Biochemist: A methionine sits among charged residues on one helix of this target, a tyrosine-type recombinase/integrase from Pseudomonadota. What are the sequences?

Target: MGDFMATLRATPGVSARCLEFVILTAARSGEARGATWEEIDLRRAIWAIPGDRMKAKKEHRVPLSSSAVALLKSMERQPHQDLVFPSPRSGGALSDMSLLELMRRQRLEATPHGFRSTFRDWASEHTNYPRELAEVALAHIKSDATEAAYWRSDVLEKRREMMNEWANFLKEKKYD

Starting minibinder: QPPVLNEDGDELLKTLNITAINSDGKTLPLIVKVYRDKKTGEVYFDPDSTEKYDDEDMAVLYEAAVKQFYQ

Computed backbone of the complex, before any changes:
Amino acid sequence: MGDFMATLRATPGVSARCLEFVILTAARSGEARGATWEEIDLRRAIWAIPGDRMKAKKEHRVPLSSSAVALLKSMERQPHQDLVFPSPRSGGALSDMSLLELMRRQRLEATPHGFRSTFRDWASEHTNYPRELAEVALAHIKSDATEAAYWRSDVLEKRREMMNEWANFLKEKKYD
Amino acid sequence: QPPVLNEDGDELLKTLNITAINSDGKTLPLIVKVYRDKKTGEVYFDPDSTEKYDDEDMAVLYEAAVKQFYQ
Repeated sequence: MGDFMATLRATPGVSARCLEFVILTAARSGEARGATWEEIDLRRAIWAIPGDRMKAKKEHRVPLSSSAVALLKSMERQPHQDLVFPSPRSGGALSDMSLLELMRRQRLEATPHGFRSTFRDWASEHTNYPRELAEVALAHIKSDATEAAYWRSDVLEKRREMMNEWANFLKEKKYD
Repeated sequence: QPPVLNEDGDELLKTLNITAINSDGKTLPLIVKVYRDKKTGEVYFDPDSTEKYDDEDMAVLYEAAVKQFYQ
């Protein structure tokens, strides 16, 4: 994972920054590709995705790790451009295949969906965070009424701690 | 015949009618237009956005599109 992230960080372009953001936040690629600066509060380190852009149709607040904030601050702001990751071709959102094309061109063996599974596995295997906290971070719908009652708040600050640990894990080199 | 260009001035190279099957056995149809970026010369794939596929299904569709275009 660390070698992949180092390669990605060294890769220029908006698609590379968007993919890096997808991985750091555990978001769906469409959520990140459509992100606007209006959704981002850098001072509070919160990305608030309105419900009409979410699969679950509920607003999803994403706590931004220090690494995610640094990435966003590195982005060039353009006048009259609302998108965080605008396509250099069109000025609109990156296409559904843009991140897949990036990974193919850079010979990166992964898919955007695979990183969400890696995040969930990491949370389960390398942390003591409750499984349900990772499910909230992934914006998954709660199916158990008891579980839903426990997680009514989005537990934003506990999730920020988890996402900072995730960002640190992504920096670690794997020796195999 | 003159080249067909999209709104960004990139040349349409091919229109792919692809069908893939996901891990659940569901058939995934998609029309993908393939362009050449006029500035860089890079080939890129533009899927028809009338269908909304999740990330896992789009990855399957992308592999099928690449295979069909580059054969």

Structural biologist: The binder meets that residue, the target's Met97, with its strands and helix, and also reaches target Arg89, Ser29 and His113. Every structure and outcome here is a model's prediction, untested by experiment. All mutations are in the binder.

Biochemist: Is the Leu30→Lys, Phe45→Lys, Glu56→Thr variant predicted to bind worse than the start?

Structural biologist: Yes, far worse, so the start remains the running best. No reliable complex emerges. Leu30 originally grazes target Met97, Phe45 lies against target Glu101 with a backbone hydrogen bond, and Glu56 meets target His113. Charging two hydrophobic strand positions may disrupt packing.

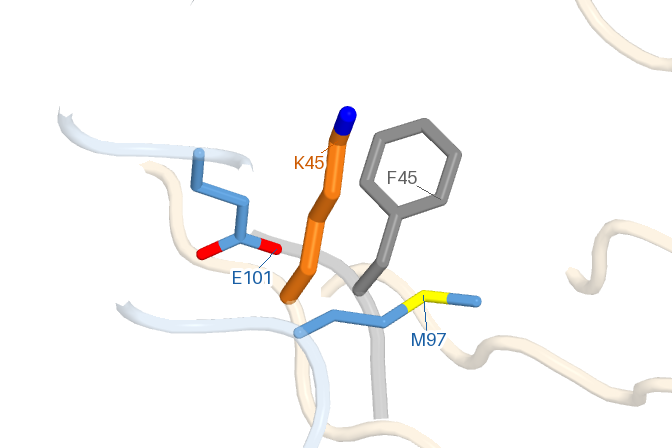
Phe45→Lys overlaid on the earlier pose near target Met97 and Glu101, with the old side chain gray, the new orange and target residues blue. Dashes in these pictures mark polar contacts in a single prediction; the text counts only contacts that most of the models share.

Biochemist: Do Tyr44→His, Phe45→Tyr and Ala59→Gln make a weaker or stronger predicted partner?

Structural biologist: Weaker, it appears. His44 adds a hydrogen bond to target Arg89, Tyr45 adds contact with target Met97, and Gln59 reaches further onto target Leu100 and Thr111. But the binder's Asp55 loses a hydrogen bond to target Ser29, which may outweigh those gains.

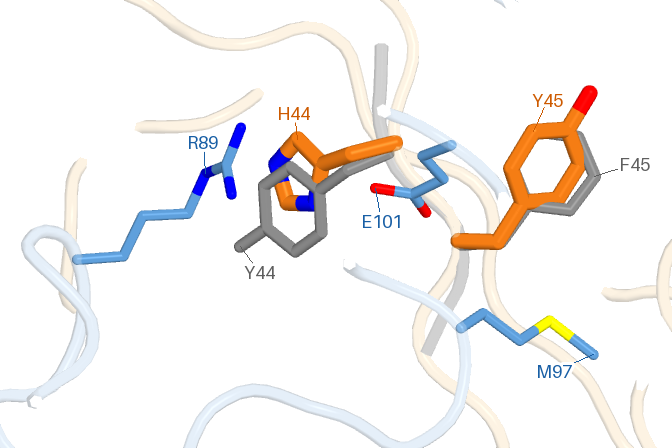
Phe45→Tyr and Tyr44→His with target Arg89, Met97 and Glu101.

Biochemist: Where does Glu51→Ile with Ala59→Thr land relative to the running best?

Structural biologist: Above it in the predictions, so both carry forward. Thr59 settles against target Leu100 and Thr111, which alanine only brushed, plausibly filling a small gap. Ile51 skims target Asp96, where glutamate made no lasting contact, and the binder's Glu42 gains a salt bridge to target Arg89. Either mutation could be responsible.

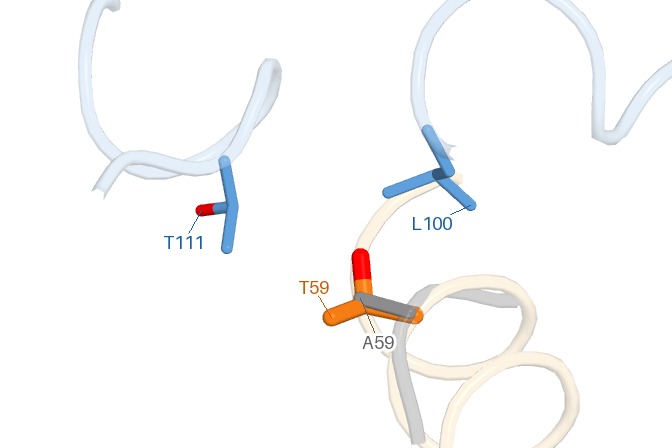
Ala59→Thr with target Leu100 and Thr111.

Biochemist: Is predicted binding increased, decreased or unchanged by Asp8→Asn, Pro47→Glu and Thr59→Pro?

Structural biologist: Greatly decreased. Pro47 rests on target Met97, whereas Glu47 puts negative charge beside target Asp96, probably a repulsion. Pro59 keeps threonine's contacts but may strain the helix. Asn8 gains a hydrogen bond to target Arg89's backbone, while binder Glu42 loses its salt bridge.

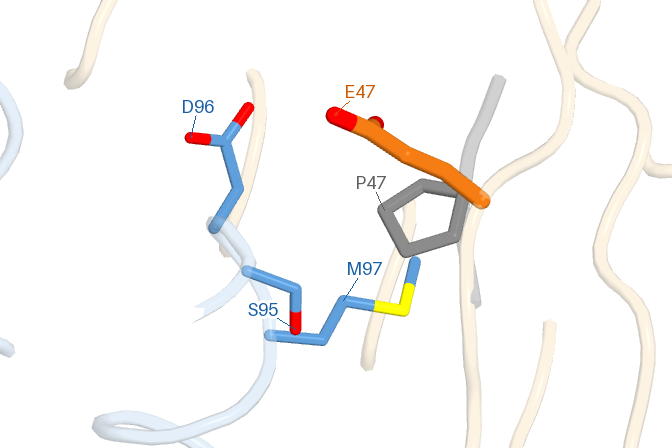
Pro47→Glu with target Ser95, Asp96 and Met97.

Biochemist: Following Glu42→Tyr and Tyr44→Arg, how does the binder compare with the running best?

Structural biologist: It is predicted to bind worse. Tyr42 gives up the salt bridge with target Arg89 and leans on target Arg105. Arg44 still touches Arg89, but now as a like charge. Removing an acid and adding a base there is probably unfavorable.

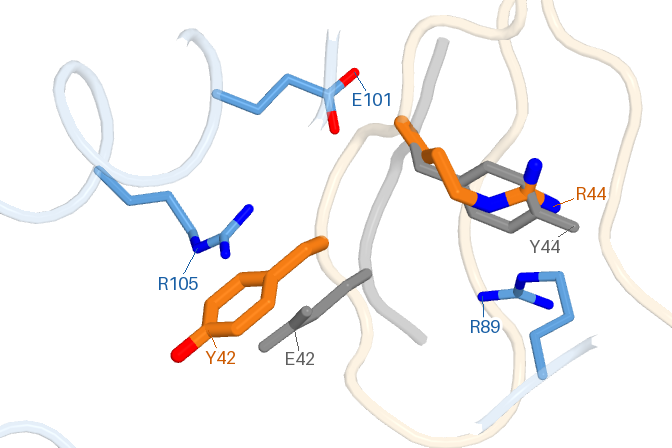
Tyr44→Arg and Glu42→Tyr with target Arg89, Glu101 and Arg105.

Biochemist: Is the Asp55→Glu, Tyr70→Phe variant expected to bind worse than the running best?

Structural biologist: Yes, much worse, and its placement becomes uncertain. Asp55 hydrogen-bonds to target Ser29, including its backbone, and touches target His113. Glutamate keeps the charge but may overshoot those partners. Tyr70 only grazes target Arg104, though its mutation could contribute.

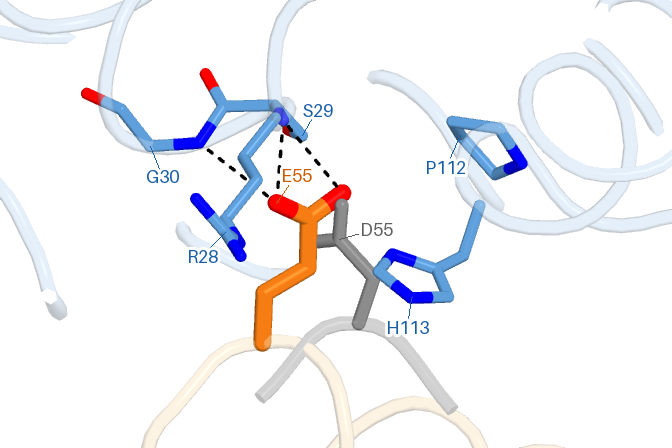
Asp55→Glu with target Arg28, Ser29, Gly30 and His113.

Biochemist: Do Met58→His and Thr59→Trp give a weaker or stronger partner in the model?

Structural biologist: Far weaker, it appears, without a dependable bound arrangement. Met58 covers target Asp96 and Met97, and histidine offers a more polar surface. Tryptophan may be too bulky for threonine's place against target Leu100 and Thr111.

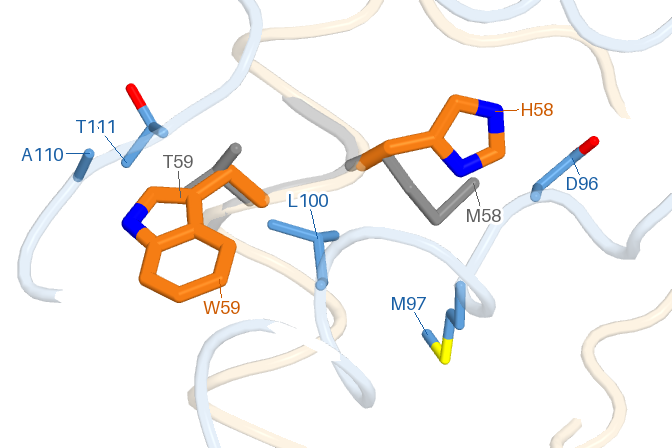
Thr59→Trp and Met58→His overlaid on the earlier pose near target Asp96, Met97, Leu100 and Thr111.

Biochemist: Where do Tyr44→Met and Met58→Asn place the design?

Structural biologist: Below the running best, as computed. Met44 preserves contact with target Arg89, although binder Glu42's salt bridge goes. Asn58 keeps target Asp96 but loses target Met97, as do the binder's Val32 and Phe45. Uncovering that hydrophobic side chain is a likely cost.

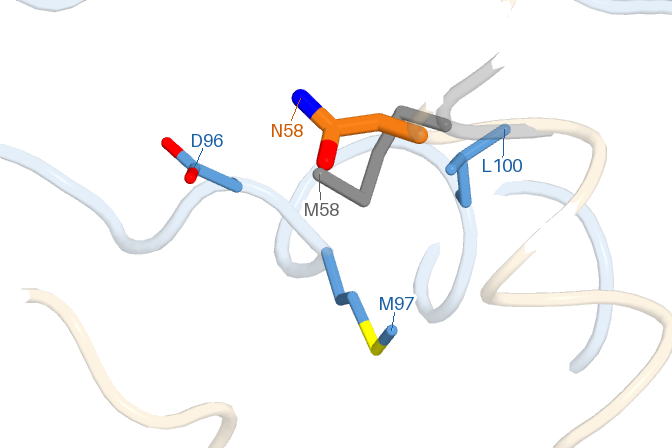
Met58→Asn with target Asp96, Met97 and Leu100.

Biochemist: How would you classify the predicted effect of Tyr44→Ile, Glu56→Pro and Tyr70→Asp on binding?

Structural biologist: Sharply decreased, with no trustworthy docking. The step removes the ring against target Arg89, the acid against target His113 and a light touch on target Arg104. Proline may also distort the helix, but the causes cannot be separated.

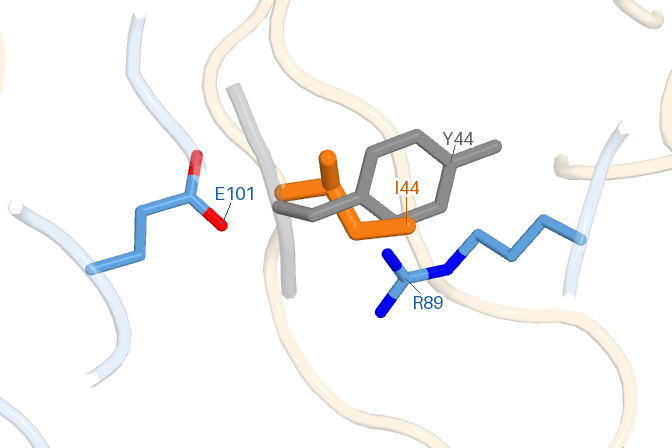
Tyr44→Ile overlaid on the earlier pose near target Arg89 and Glu101.

Biochemist: Following Pro47→Leu and Val66→Trp, how does predicted binding compare?

Structural biologist: It is far worse than the running best's, and the binder finds no convincing position. Pro47 against target Met97 and Val66 against target Arg104 are both compact, so larger replacements may crowd the interface.

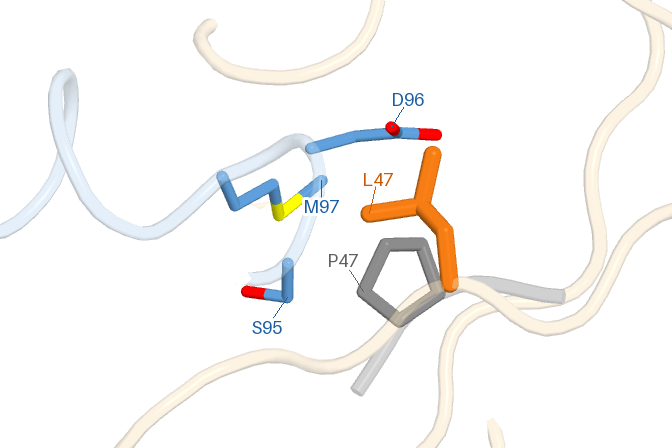
Pro47→Leu with target Ser95, Asp96 and Met97.

Biochemist: Is the Asp8→Asn, Glu56→Asp, Phe69→Tyr variant predicted to bind worse than the running best?

Structural biologist: No, it's better, and all three mutations stay. Asn8 lies against target Arg89, which aspartate only skimmed. Asp56 keeps the contact with target His113, and neither residue at 69 touches the target consistently. These modest changes don't clearly explain the gain. They do suggest that Asn8's earlier companions caused that step's decline.

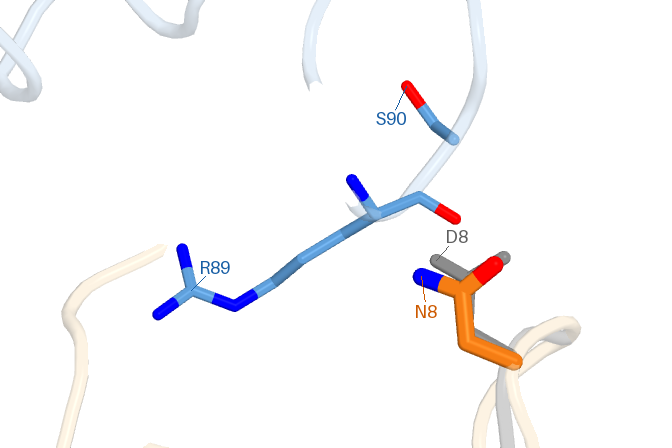
Asp8→Asn with target Arg89 and Ser90.

Biochemist: Do Asp46→Gln and Met58→Trp make a weaker or stronger predicted partner?

Structural biologist: Stronger, it appears, giving a new running best. Trp58 retains methionine's contacts with target Asp96 and Met97 and adds a hydrogen bond to Asp96. An indole suits this mixed patch, combining a broad hydrophobic face with an NH donor. Position 46 brushes target Ser95 either way, but losing its charge could also help.

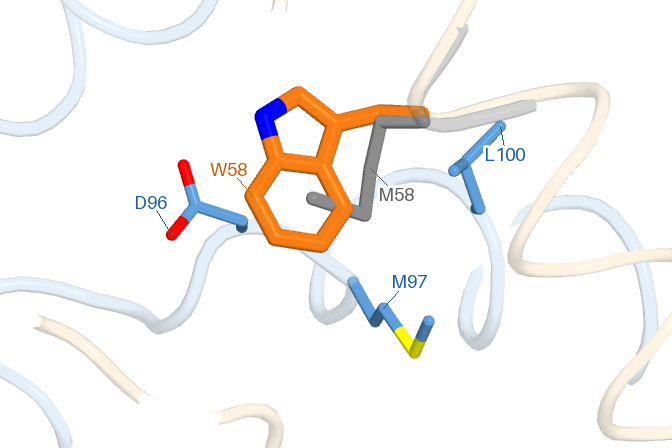
Met58→Trp with target Asp96, Met97 and Leu100.

Biochemist: Where does Asn8→Leu with Phe45→Asn land?

Structural biologist: Far below the running best in the predictions, with the complex poorly defined. Leucine replaces a polar neighbor of target Arg89. Asparagine could in principle keep Phe45's backbone hydrogen bond to target Glu101, but it lacks the ring covering target Met97.

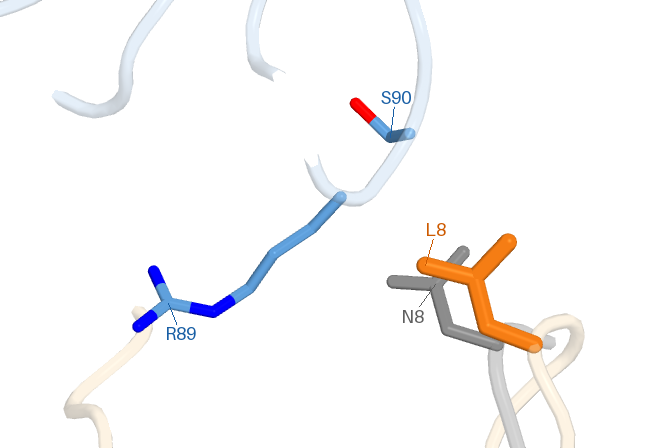
Asn8→Leu overlaid on the earlier pose near target Arg89 and Ser90.

Biochemist: Do Phe45→Trp, Asp55→Glu and Tyr62→Arg increase predicted binding, decrease it or leave it unchanged?

Structural biologist: They decrease it greatly, leaving no credible binding mode. Tyr62 spans target Met97, Leu100, Glu101 and Arg104, and arginine would bring positive charge near Arg104. The step also enlarges the ring on Met97 and again lengthens the acid at target Ser29. Any of these might be damaging.

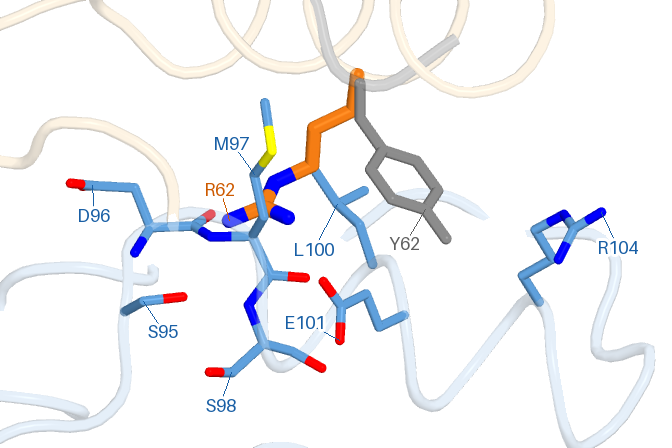
Tyr62→Arg overlaid near target Met97, Leu100, Glu101 and Arg104.

Biochemist: Following Asp37→Glu and Tyr62→Asn, how does the binder compare?

Structural biologist: It is predicted to bind far worse than the running best, without a well-determined position. Asparagine is probably too small to cover tyrosine's stretch of target helix, and lengthening Asp37 may disturb its salt bridge with target Arg89.

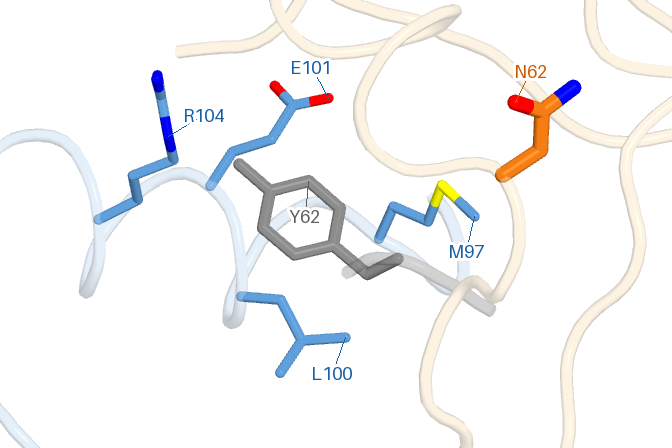
Tyr62→Asn with target Met97, Leu100, Glu101 and Arg104.

Biochemist: Which design is best overall?

Structural biologist: The one carrying Asp8→Asn, Asp46→Gln, Glu51→Ile, Glu56→Asp, Met58→Trp, Ala59→Thr and Phe69→Tyr. Its interface is confidently modelled, and its predicted binding is far better than the start's.

Final sequence: QPPVLNENGDELLKTLNITAINSDGKTLPLIVKVYRDKKTGEVYFQPDSTIKYDDDDWTVLYEAAVKQYYQ

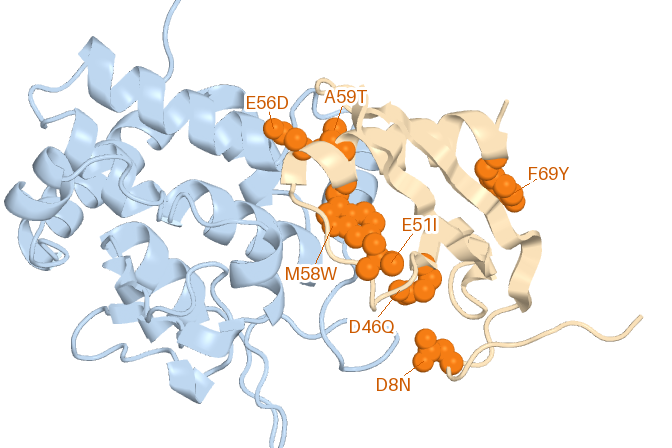
The final complex, target pale blue and binder pale orange, with side chains that differ from the start as orange spheres.

Biochemist: What does this target want from a binder?

Structural biologist: The predictions favor hydrophobic cover for target Met97 from the binder's Phe45, Pro47, Trp58 and Tyr62, with Trp58 also hydrogen-bonding to target Asp96. They favor compact side chains at Thr59, against target Leu100 and Thr111, and at Val66, against target Arg104. Short acids suit the edges: Asp55 for target Ser29, Asp56 for target His113, and Asp37 for target Arg89, which Tyr44 and Asn8 also flank.

They disfavor like charges beside target Arg89 or Asp96, small polar replacements around Met97, extra bulk at the compact positions, proline within the binder's helix and a longer acid at 55. Since mutations always come in groups here, each single-position preference is an inference.